Changing a small binder against a CBS domain-containing protein

A phenylalanine, the first of three in a row, sits near the end of our target, a CBS domain-containing protein from Candidatus Pacearchaeota. Against this target we have a 65-residue minibinder. Nothing here rests on binding measurements: every structure and every outcome is a prediction.

The target sequence: MKVSQIMKKAYVIDSTLSLKEAAKIMSHKKIGGLLVINKDKIVGIITEGDIISSMSKSNAQVSTAMTKRVLSVSPDAEVDEVAKLMCENKIKRIPVIDNGKLLGLVKITDILGKTNSVEEGEFFFN

The starting binder: SNGDTRAQKYERLKTILQAYIIMFQDGDITFKQLKRNFLAHVLAAGFSRKAFEEFIEEARKRGQV

Structure prediction before any mutation:
Amino acid sequence: MKVSQIMKKAYVIDSTLSLKEAAKIMSHKKIGGLLVINKDKIVGIITEGDIISSMSKSNAQVSTAMTKRVLSVSPDAEVDEVAKLMCENKIKRIPVIDNGKLLGLVKITDILGKTNSVEEGEFFFN
Amino acid sequence: SNGDTRAQKYERLKTILQAYIIMFQDGDITFKQLKRNFLAHVLAAGFSRKAFEEFIEEARKRGQV
Repeated sequence: MKVSQIMKKAYVIDSTLSLKEAAKIMSHKKIGGLLVINKDKIVGIITEGDIISSMSKSNAQVSTAMTKRVLSVSPDAEVDEVAKLMCENKIKRIPVIDNGKLLGLVKITDILGKTNSVEEGEFFFN
Repeated sequence: SNGDTRAQKYERLKTILQAYIIMFQDGDITFKQLKRNFLAHVLAAGFSRKAFEEFIEEARKRGQV
């Protein structure tokens, strides 16, 4: 199974956006993380946890609180290989990029729902 | 899975467990949720509840849970 078959829409924001505005976007879209761009390059990932951990100033730029190490995968990467990469690097979100173009985002929870146990269908939370 | 061996399934279960451990350590899920979800993967792969318990005990011995 290729990562292009499970990837979802990626939401992006500019690196100069405030933490407050990032939080509003996450709340409105009901998502826990955003990709951060500067001059059409992915420069980071910002999460709700990053905002909470960094907040004494909601007017600070997302670049001050974001994770700057961003790994990516091609759309043709195999899901099992991407899962190993994410676990080895302890990352929960990975952008899918082809020729410098952002195509989508894969979350670790999307991978857990698409393994050989997919027939059982659902991620259990109890 | 086009003819996946038992060894390939076992290695995949190790990766799956590490994914749940990351989520547990980050506070995204509880240990109870980790156990329930991982048990489902173990059984679906054709492994026993005893194998599940061995996976969990090894993670505990490593201080991961």

Every residue we meet numbered 80 or above is the target's, and the rest are the binder's. The binder's first helix lies across the target's A83, C87, I108 and L112, with salt bridges from R12 to D80 and from D26 to K92. Its second helix meets the tail that carries F123, F124 and F125. Each variant is made from the working design, the best so far, and compared with it.

How would M23R change the binder's engagement with the target? It is predicted to weaken it. M23, on the first helix, rests against the target's I108, T109 and F123, and with arginine the complex cannot be modelled reliably. A charge is probably unwelcome in so greasy a spot. We keep methionine.

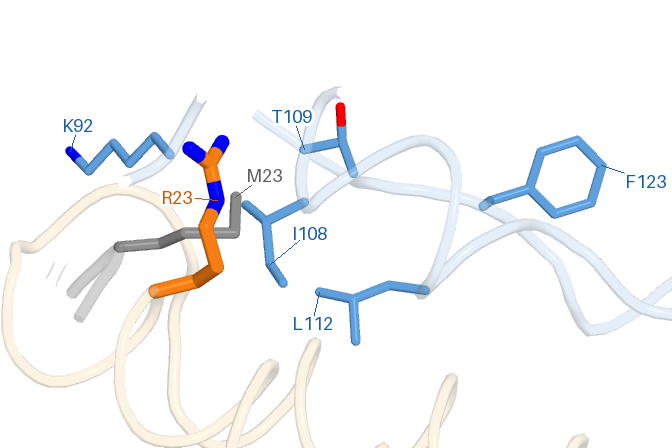
M23R beside the target's K92, I108, T109, L112 and F123, with the old side chain gray, the new one orange and target residues blue. Dashes in these pictures mark polar contacts in a single prediction; the text counts only contacts that most of the models share.

If we introduced K32I and A44Q, both on the second helix, should we expect the binder to improve? No, expect no meaningful change. I32 reaches the target's F123, where lysine had no lasting contact, while Q44 gives up alanine's contact with E120 and only grazes T115 and N116. The binder shifts, bringing H41 against T115, but the rearrangement buys nothing and we keep neither change.

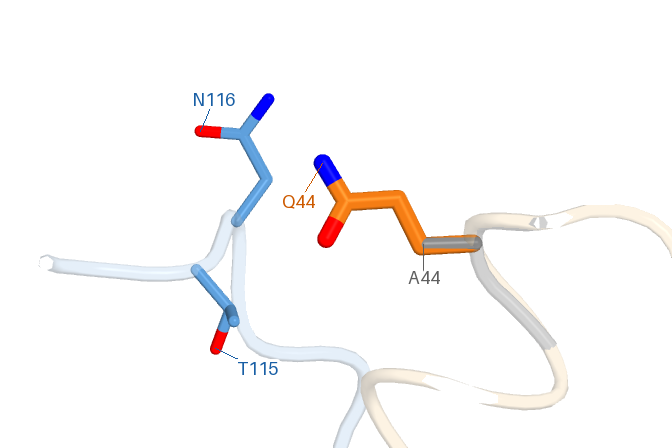
A44Q near the target's T115 and N116, with the old binder overlaid on the new pose.

Does A19Y make this a weaker binder? Yes, weaker, by prediction. A19 faces the target's I108 and L112 from the middle of the first helix, and the tyrosine variant finds no convincing placement. The likely trouble is a long, rigid ring in a confined space.

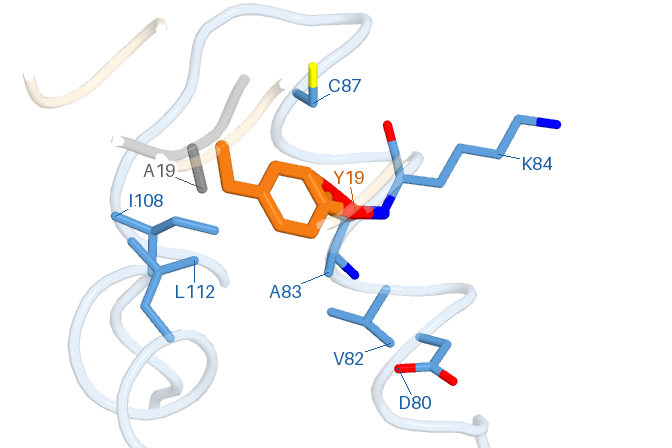
A19Y among the target's A83, K84, C87, I108 and L112.

With N37W, is predicted binding tightened or loosened? Loosened, by the look of it. N37, on the second helix, lies against the target's F124 and hydrogen-bonds to its backbone. With tryptophan the pose becomes uncertain. An aromatic might seem a natural partner for phenylalanines, but this one may be too bulky.

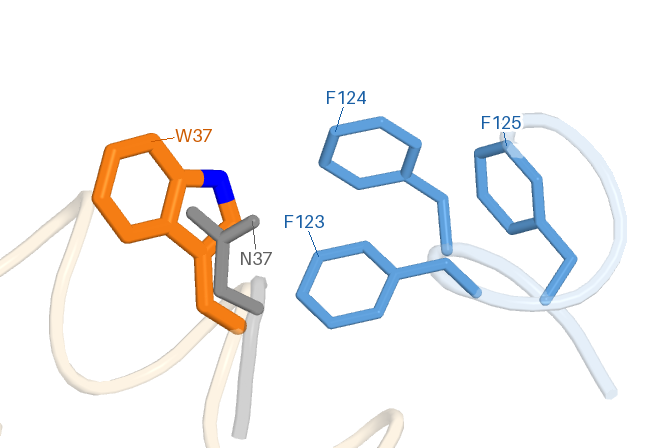
N37W beside the target's F123, F124 and F125.

What is the impact of Q18A on binding strength? Predicted strength decreases. Q18, on the first helix, lies against the target's C87, and trimming it leaves no dependable model of the complex. Alanine presumably cannot reach far enough to cover the cysteine, so glutamine stays.

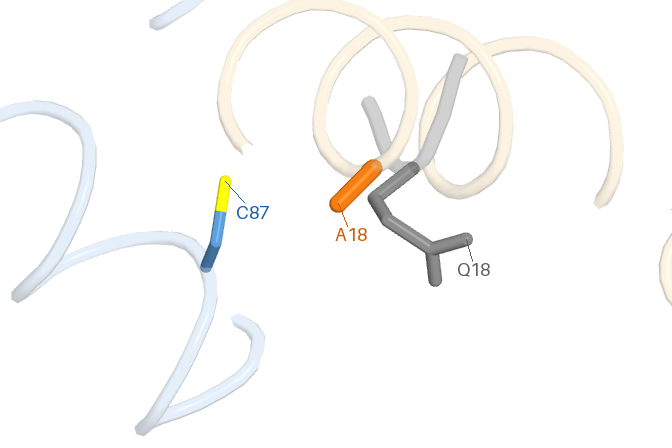
Q18A next to the target's C87.

Would swapping the working design for the N37K variant help us? No, it is predicted to be a sideways move. The binder shifts, and lysine only brushes the target's F124, without asparagine's backbone hydrogen bond. That bond therefore seems dispensable, but we have no reason to adopt lysine.

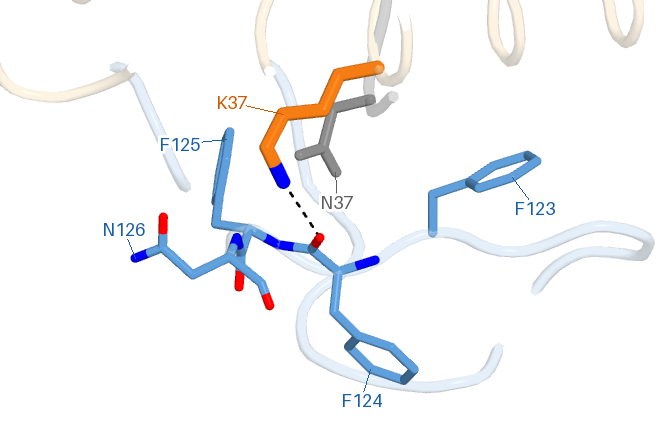
N37K near the target's F123, F124, F125 and N126.

How would Q33I together with Q64E change engagement? The pair is predicted to strengthen it. Q33, on the second helix, hydrogen-bonds to the backbone of the target's F125 and lies against F125 and N126, whereas isoleucine merely skims F124. Position 64, in the binder's end loop, has no persistent target contact either way. The contacts do not explain the gain, and this variant cannot divide the credit. Both changes enter the working design.

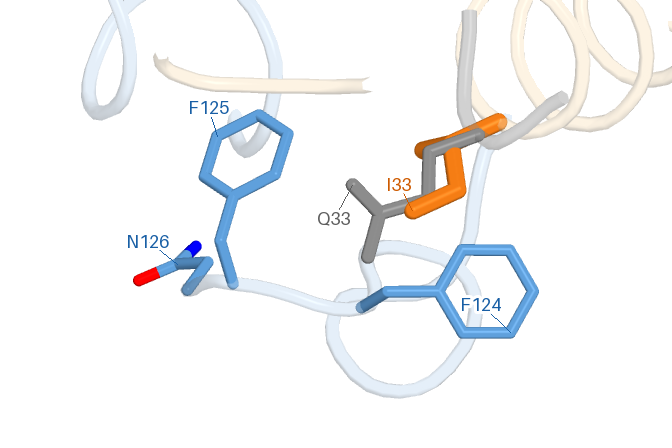
Q33I beside the target's F124, F125 and N126.

If we introduced A19Y and M23Q together, should we expect improvement? No, expect a steep decline. A19 sits against the target's I108 and L112, and M23 against I108 and T109; with both replaced, no trustworthy pose emerges. Tyrosine has already done poorly alone, and a polar amide may suit this hydrophobic patch badly, though its share is unknown.

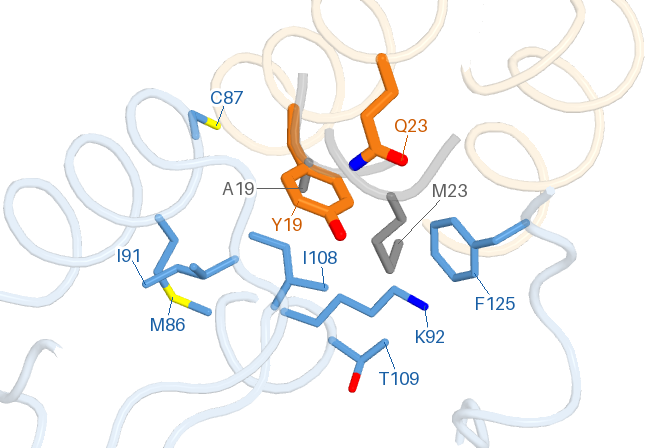
A19Y and M23Q with the target's M86, C87, K92, I108, T109 and F125.

Does R12K combined with R36Y make this a weaker binder? Yes, far weaker in the prediction. R12 forms the salt bridge to the target's D80, R36 on the second helix leans on F124, and the variant cannot be placed with confidence. Lysine keeps the charge but lacks arginine's broad hydrogen-bonding tip, while tyrosine brings a stiff ring. Either could be responsible, and both arginines stay.

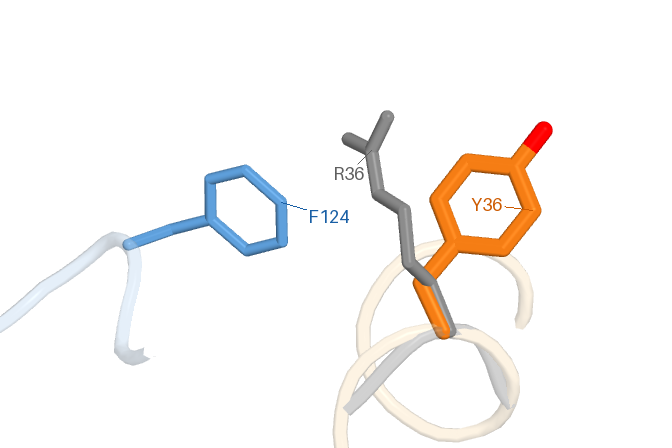
R36Y near the target's F124, with the variant overlaid on the earlier design's pose.

With N37H, is predicted binding tightened or loosened? Tightened, it appears. In the working design, N37 only grazes the target's E122, F123 and F124, whereas histidine settles against V118 and F123. The binder shifts: I22 gains K90, D28 gains F125 and I33 gains E122, while R36 leaves F124. Perhaps a compact, polar ring fits where tryptophan's larger one does not. We carry H37 forward.

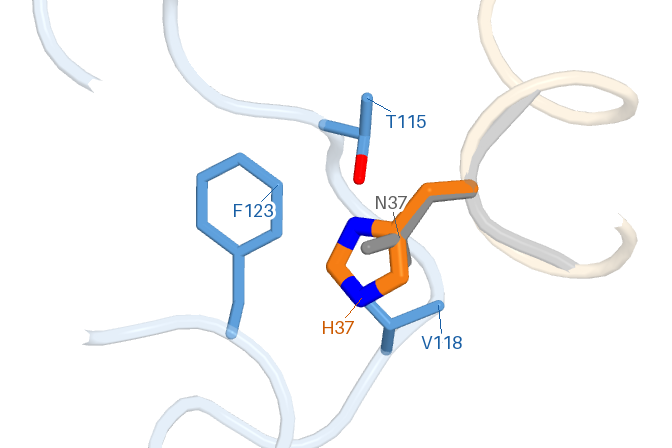
N37H with the target's T115, V118 and F123, the old binder overlaid on the new pose.

What does I33Q, restoring the original residue, do to binding strength? Predicted strength falls sharply. Isoleucine rests on the target's E122, while glutamine holds no regular contact. The pose moves and the first helix suffers too, with I22 losing K90 and I108, and M23 losing I108. Since E64 is still present, we can say that isoleucine matters in its own right here, possibly by steadying how the binder sits. It stays.

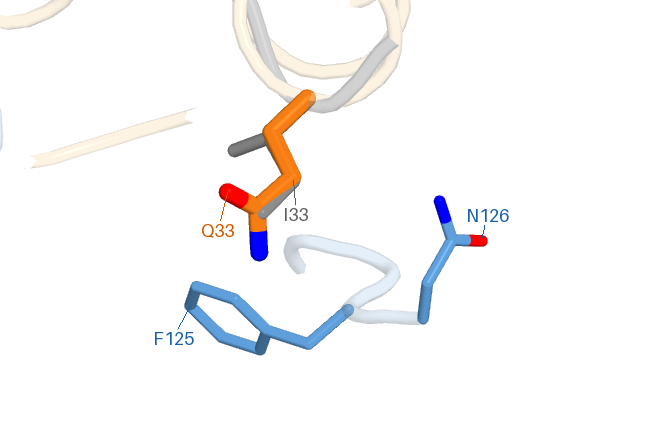
I33Q near the target's F125 and N126, with the old binder overlaid on the new pose.

Would trading the working design for the H37Q variant be an improvement? No, a predicted setback. Glutamine keeps the contact with the target's V118 and adds a hydrogen bond to E122, but gives up F123, and I33 comes off E122. The new bond apparently does not repay the lost packing, so we retain histidine.

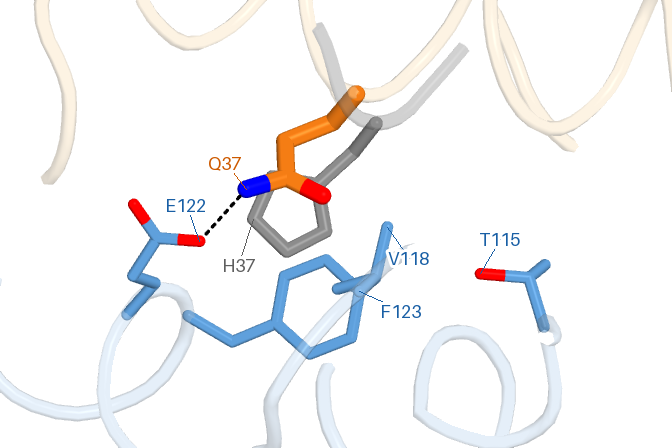
H37Q among the target's T115, V118, E122 and F123.

How would Q18M change engagement? It is predicted to weaken it greatly. Methionine lies on the target's C87 just as glutamine does, although I22 loses I108. That hardly accounts for so large a drop. With alanine also doing poorly, the position may need glutamine's polar tip as well as its reach.

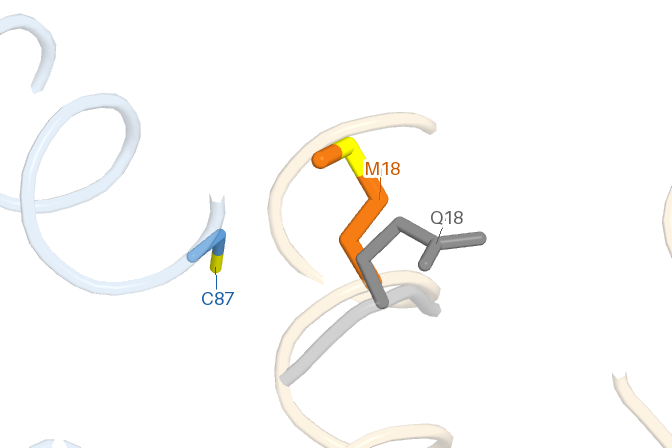
Q18M next to the target's C87.

If we introduced A19Q and R36E, should we expect a better binder? No, expect a much poorer one. A19 touches the target's I108, R36 now forms a salt bridge with E122, and the variant has no reliable pose. One change puts an amide on a hydrophobic patch and the other sets acid against acid. Both are plausible causes, and we cannot separate them.

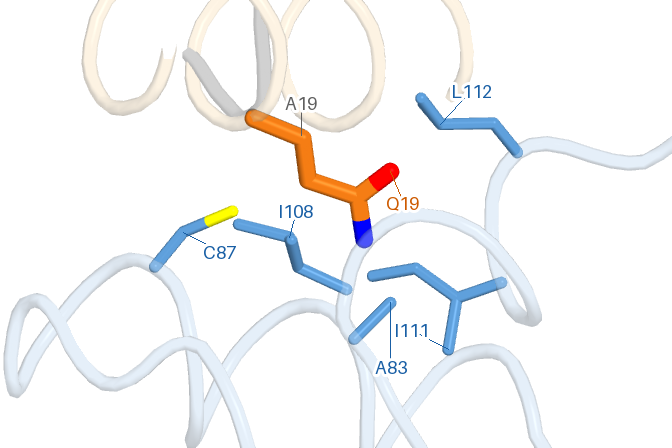
A19Q among the target's A83, C87, I108, I111 and L112, with the variant overlaid on the earlier design's pose.

Does D26K make this a weaker binder? Yes, it is computed to be much weaker. D26, at the end of the first helix, pairs with the target's K92, and the lysine variant cannot be positioned with any certainty. Reversing the charge probably turns attraction into repulsion, especially with K90 nearby. Aspartate remains.

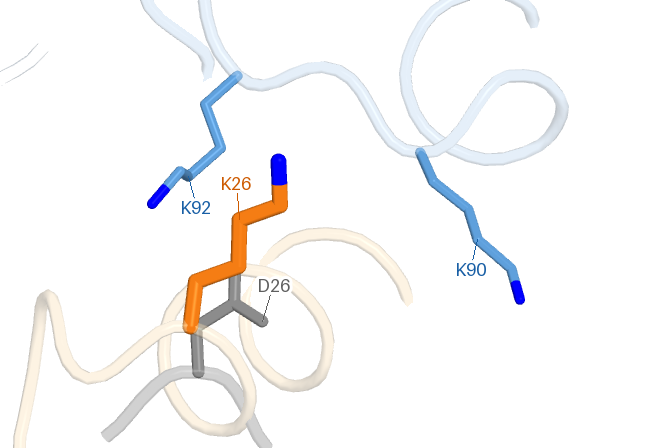
D26K facing the target's K90 and K92.

With A19L, is predicted binding tightened or loosened? Tightened, by the look of it. Alanine reaches only the target's I108, whereas leucine nestles among M86, C87, I108 and L112. The gain comes even though I16 loses L112, I22 loses C87 and I33 loses E122. We can infer a hollow that alanine underfills and tyrosine overfills. L19 joins the working design.

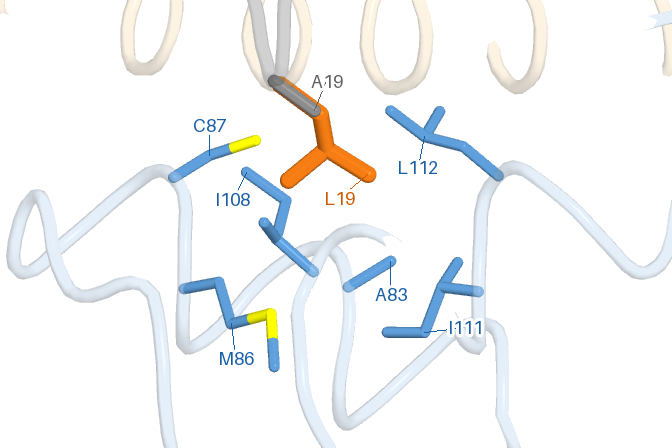
A19L among the target's A83, M86, C87, I108, I111 and L112.

What is the effect of I22A on binding strength? A large predicted decrease. I22, on the first helix, packs against the target's K90, K92 and I108, while alanine scarcely reaches K92. The binder shifts, and although R12 gains packing against D80, L19 loses M86 and Y20 loses F123. Lysines have long hydrocarbon stems, and isoleucine seems to brace the helix against them. We keep it.

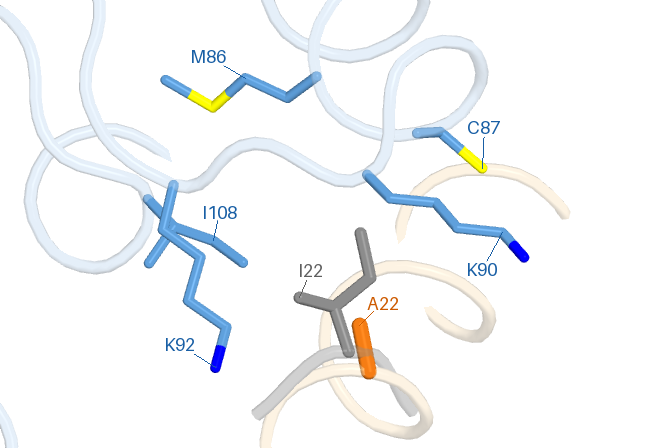
I22A with the target's M86, C87, K90, K92 and I108.

Would replacing the working design with the R36S variant move us forward? No, the prediction is about level. Serine drops the salt bridge to the target's E122 and makes no lasting contact of its own. This bridge therefore seems to contribute little, perhaps because water competes for it. With nothing gained, arginine stays.

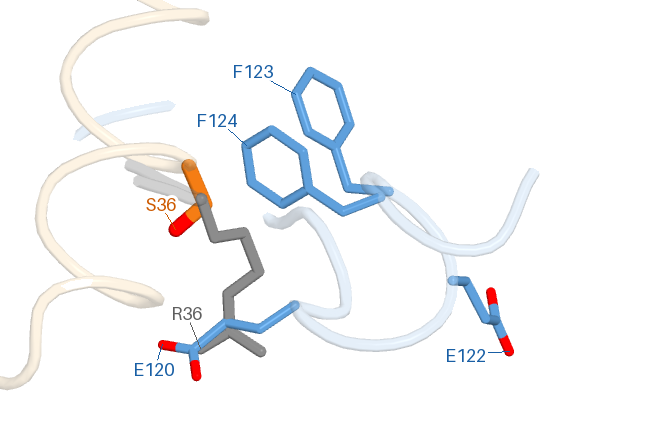
R36S near the target's E120, E122, F123 and F124.

How would M23F change engagement? It is predicted to weaken it severely. Methionine touches the target's I108, T109, F123 and F125, and phenylalanine exchanges F125 for K92. Nearby, I16 regains L112 but L19 loses M86. These modest differences do not fully explain the drop, though a rigid ring may fit poorly where a flexible, uncharged chain can adapt. We keep M23.

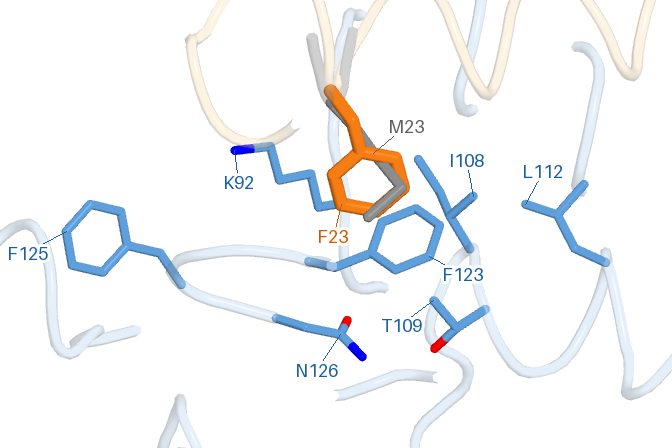
M23F among the target's K92, I108, T109, L112, F123 and F125.

The best design overall carries A19L, Q33I, N37H and Q64E. It is predicted to be far better than the start, with a confidently modelled interface in which I33 lies on the target's F124, and H37 rests on E119 and hydrogen-bonds to E122.

Its sequence: SNGDTRAQKYERLKTILQLYIIMFQDGDITFKILKRHFLAHVLAAGFSRKAFEEFIEEARKRGEV

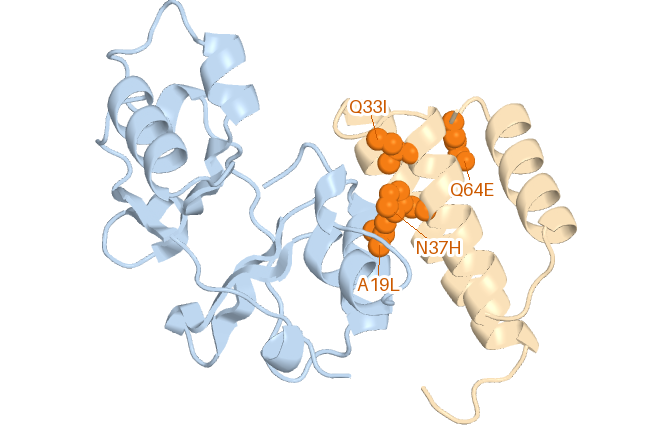
The whole final complex, with the target pale blue, the binder pale orange and the side chains that differ from the start as orange spheres.

So what does this target want from a binder? The predictions favor a first helix with closely fitted hydrophobic side chains: leucine at 19 for the target's M86, C87, I108 and L112, isoleucine at 22 against K90, K92 and I108, and methionine at 23 between I108 and the phenylalanine tail. Around that core they favor glutamine at 18 over C87 and an acid at 26 facing K92. The salt bridges from R12 to D80 and from D28 to K92 persist, though neither is tested alone.

On the second helix they favor isoleucine at 33 and histidine at 37, whose exact partners in the target's tail vary between models, while 36 tolerates serine. They argue against large rings at 19, 23 and 37, a positive charge at 23 or 26, alanine at 18 or 22, methionine at 18, and glutamine at 33 or 37. Against this target, the fit of a side chain appears to count for more than an extra hydrogen bond to the tail.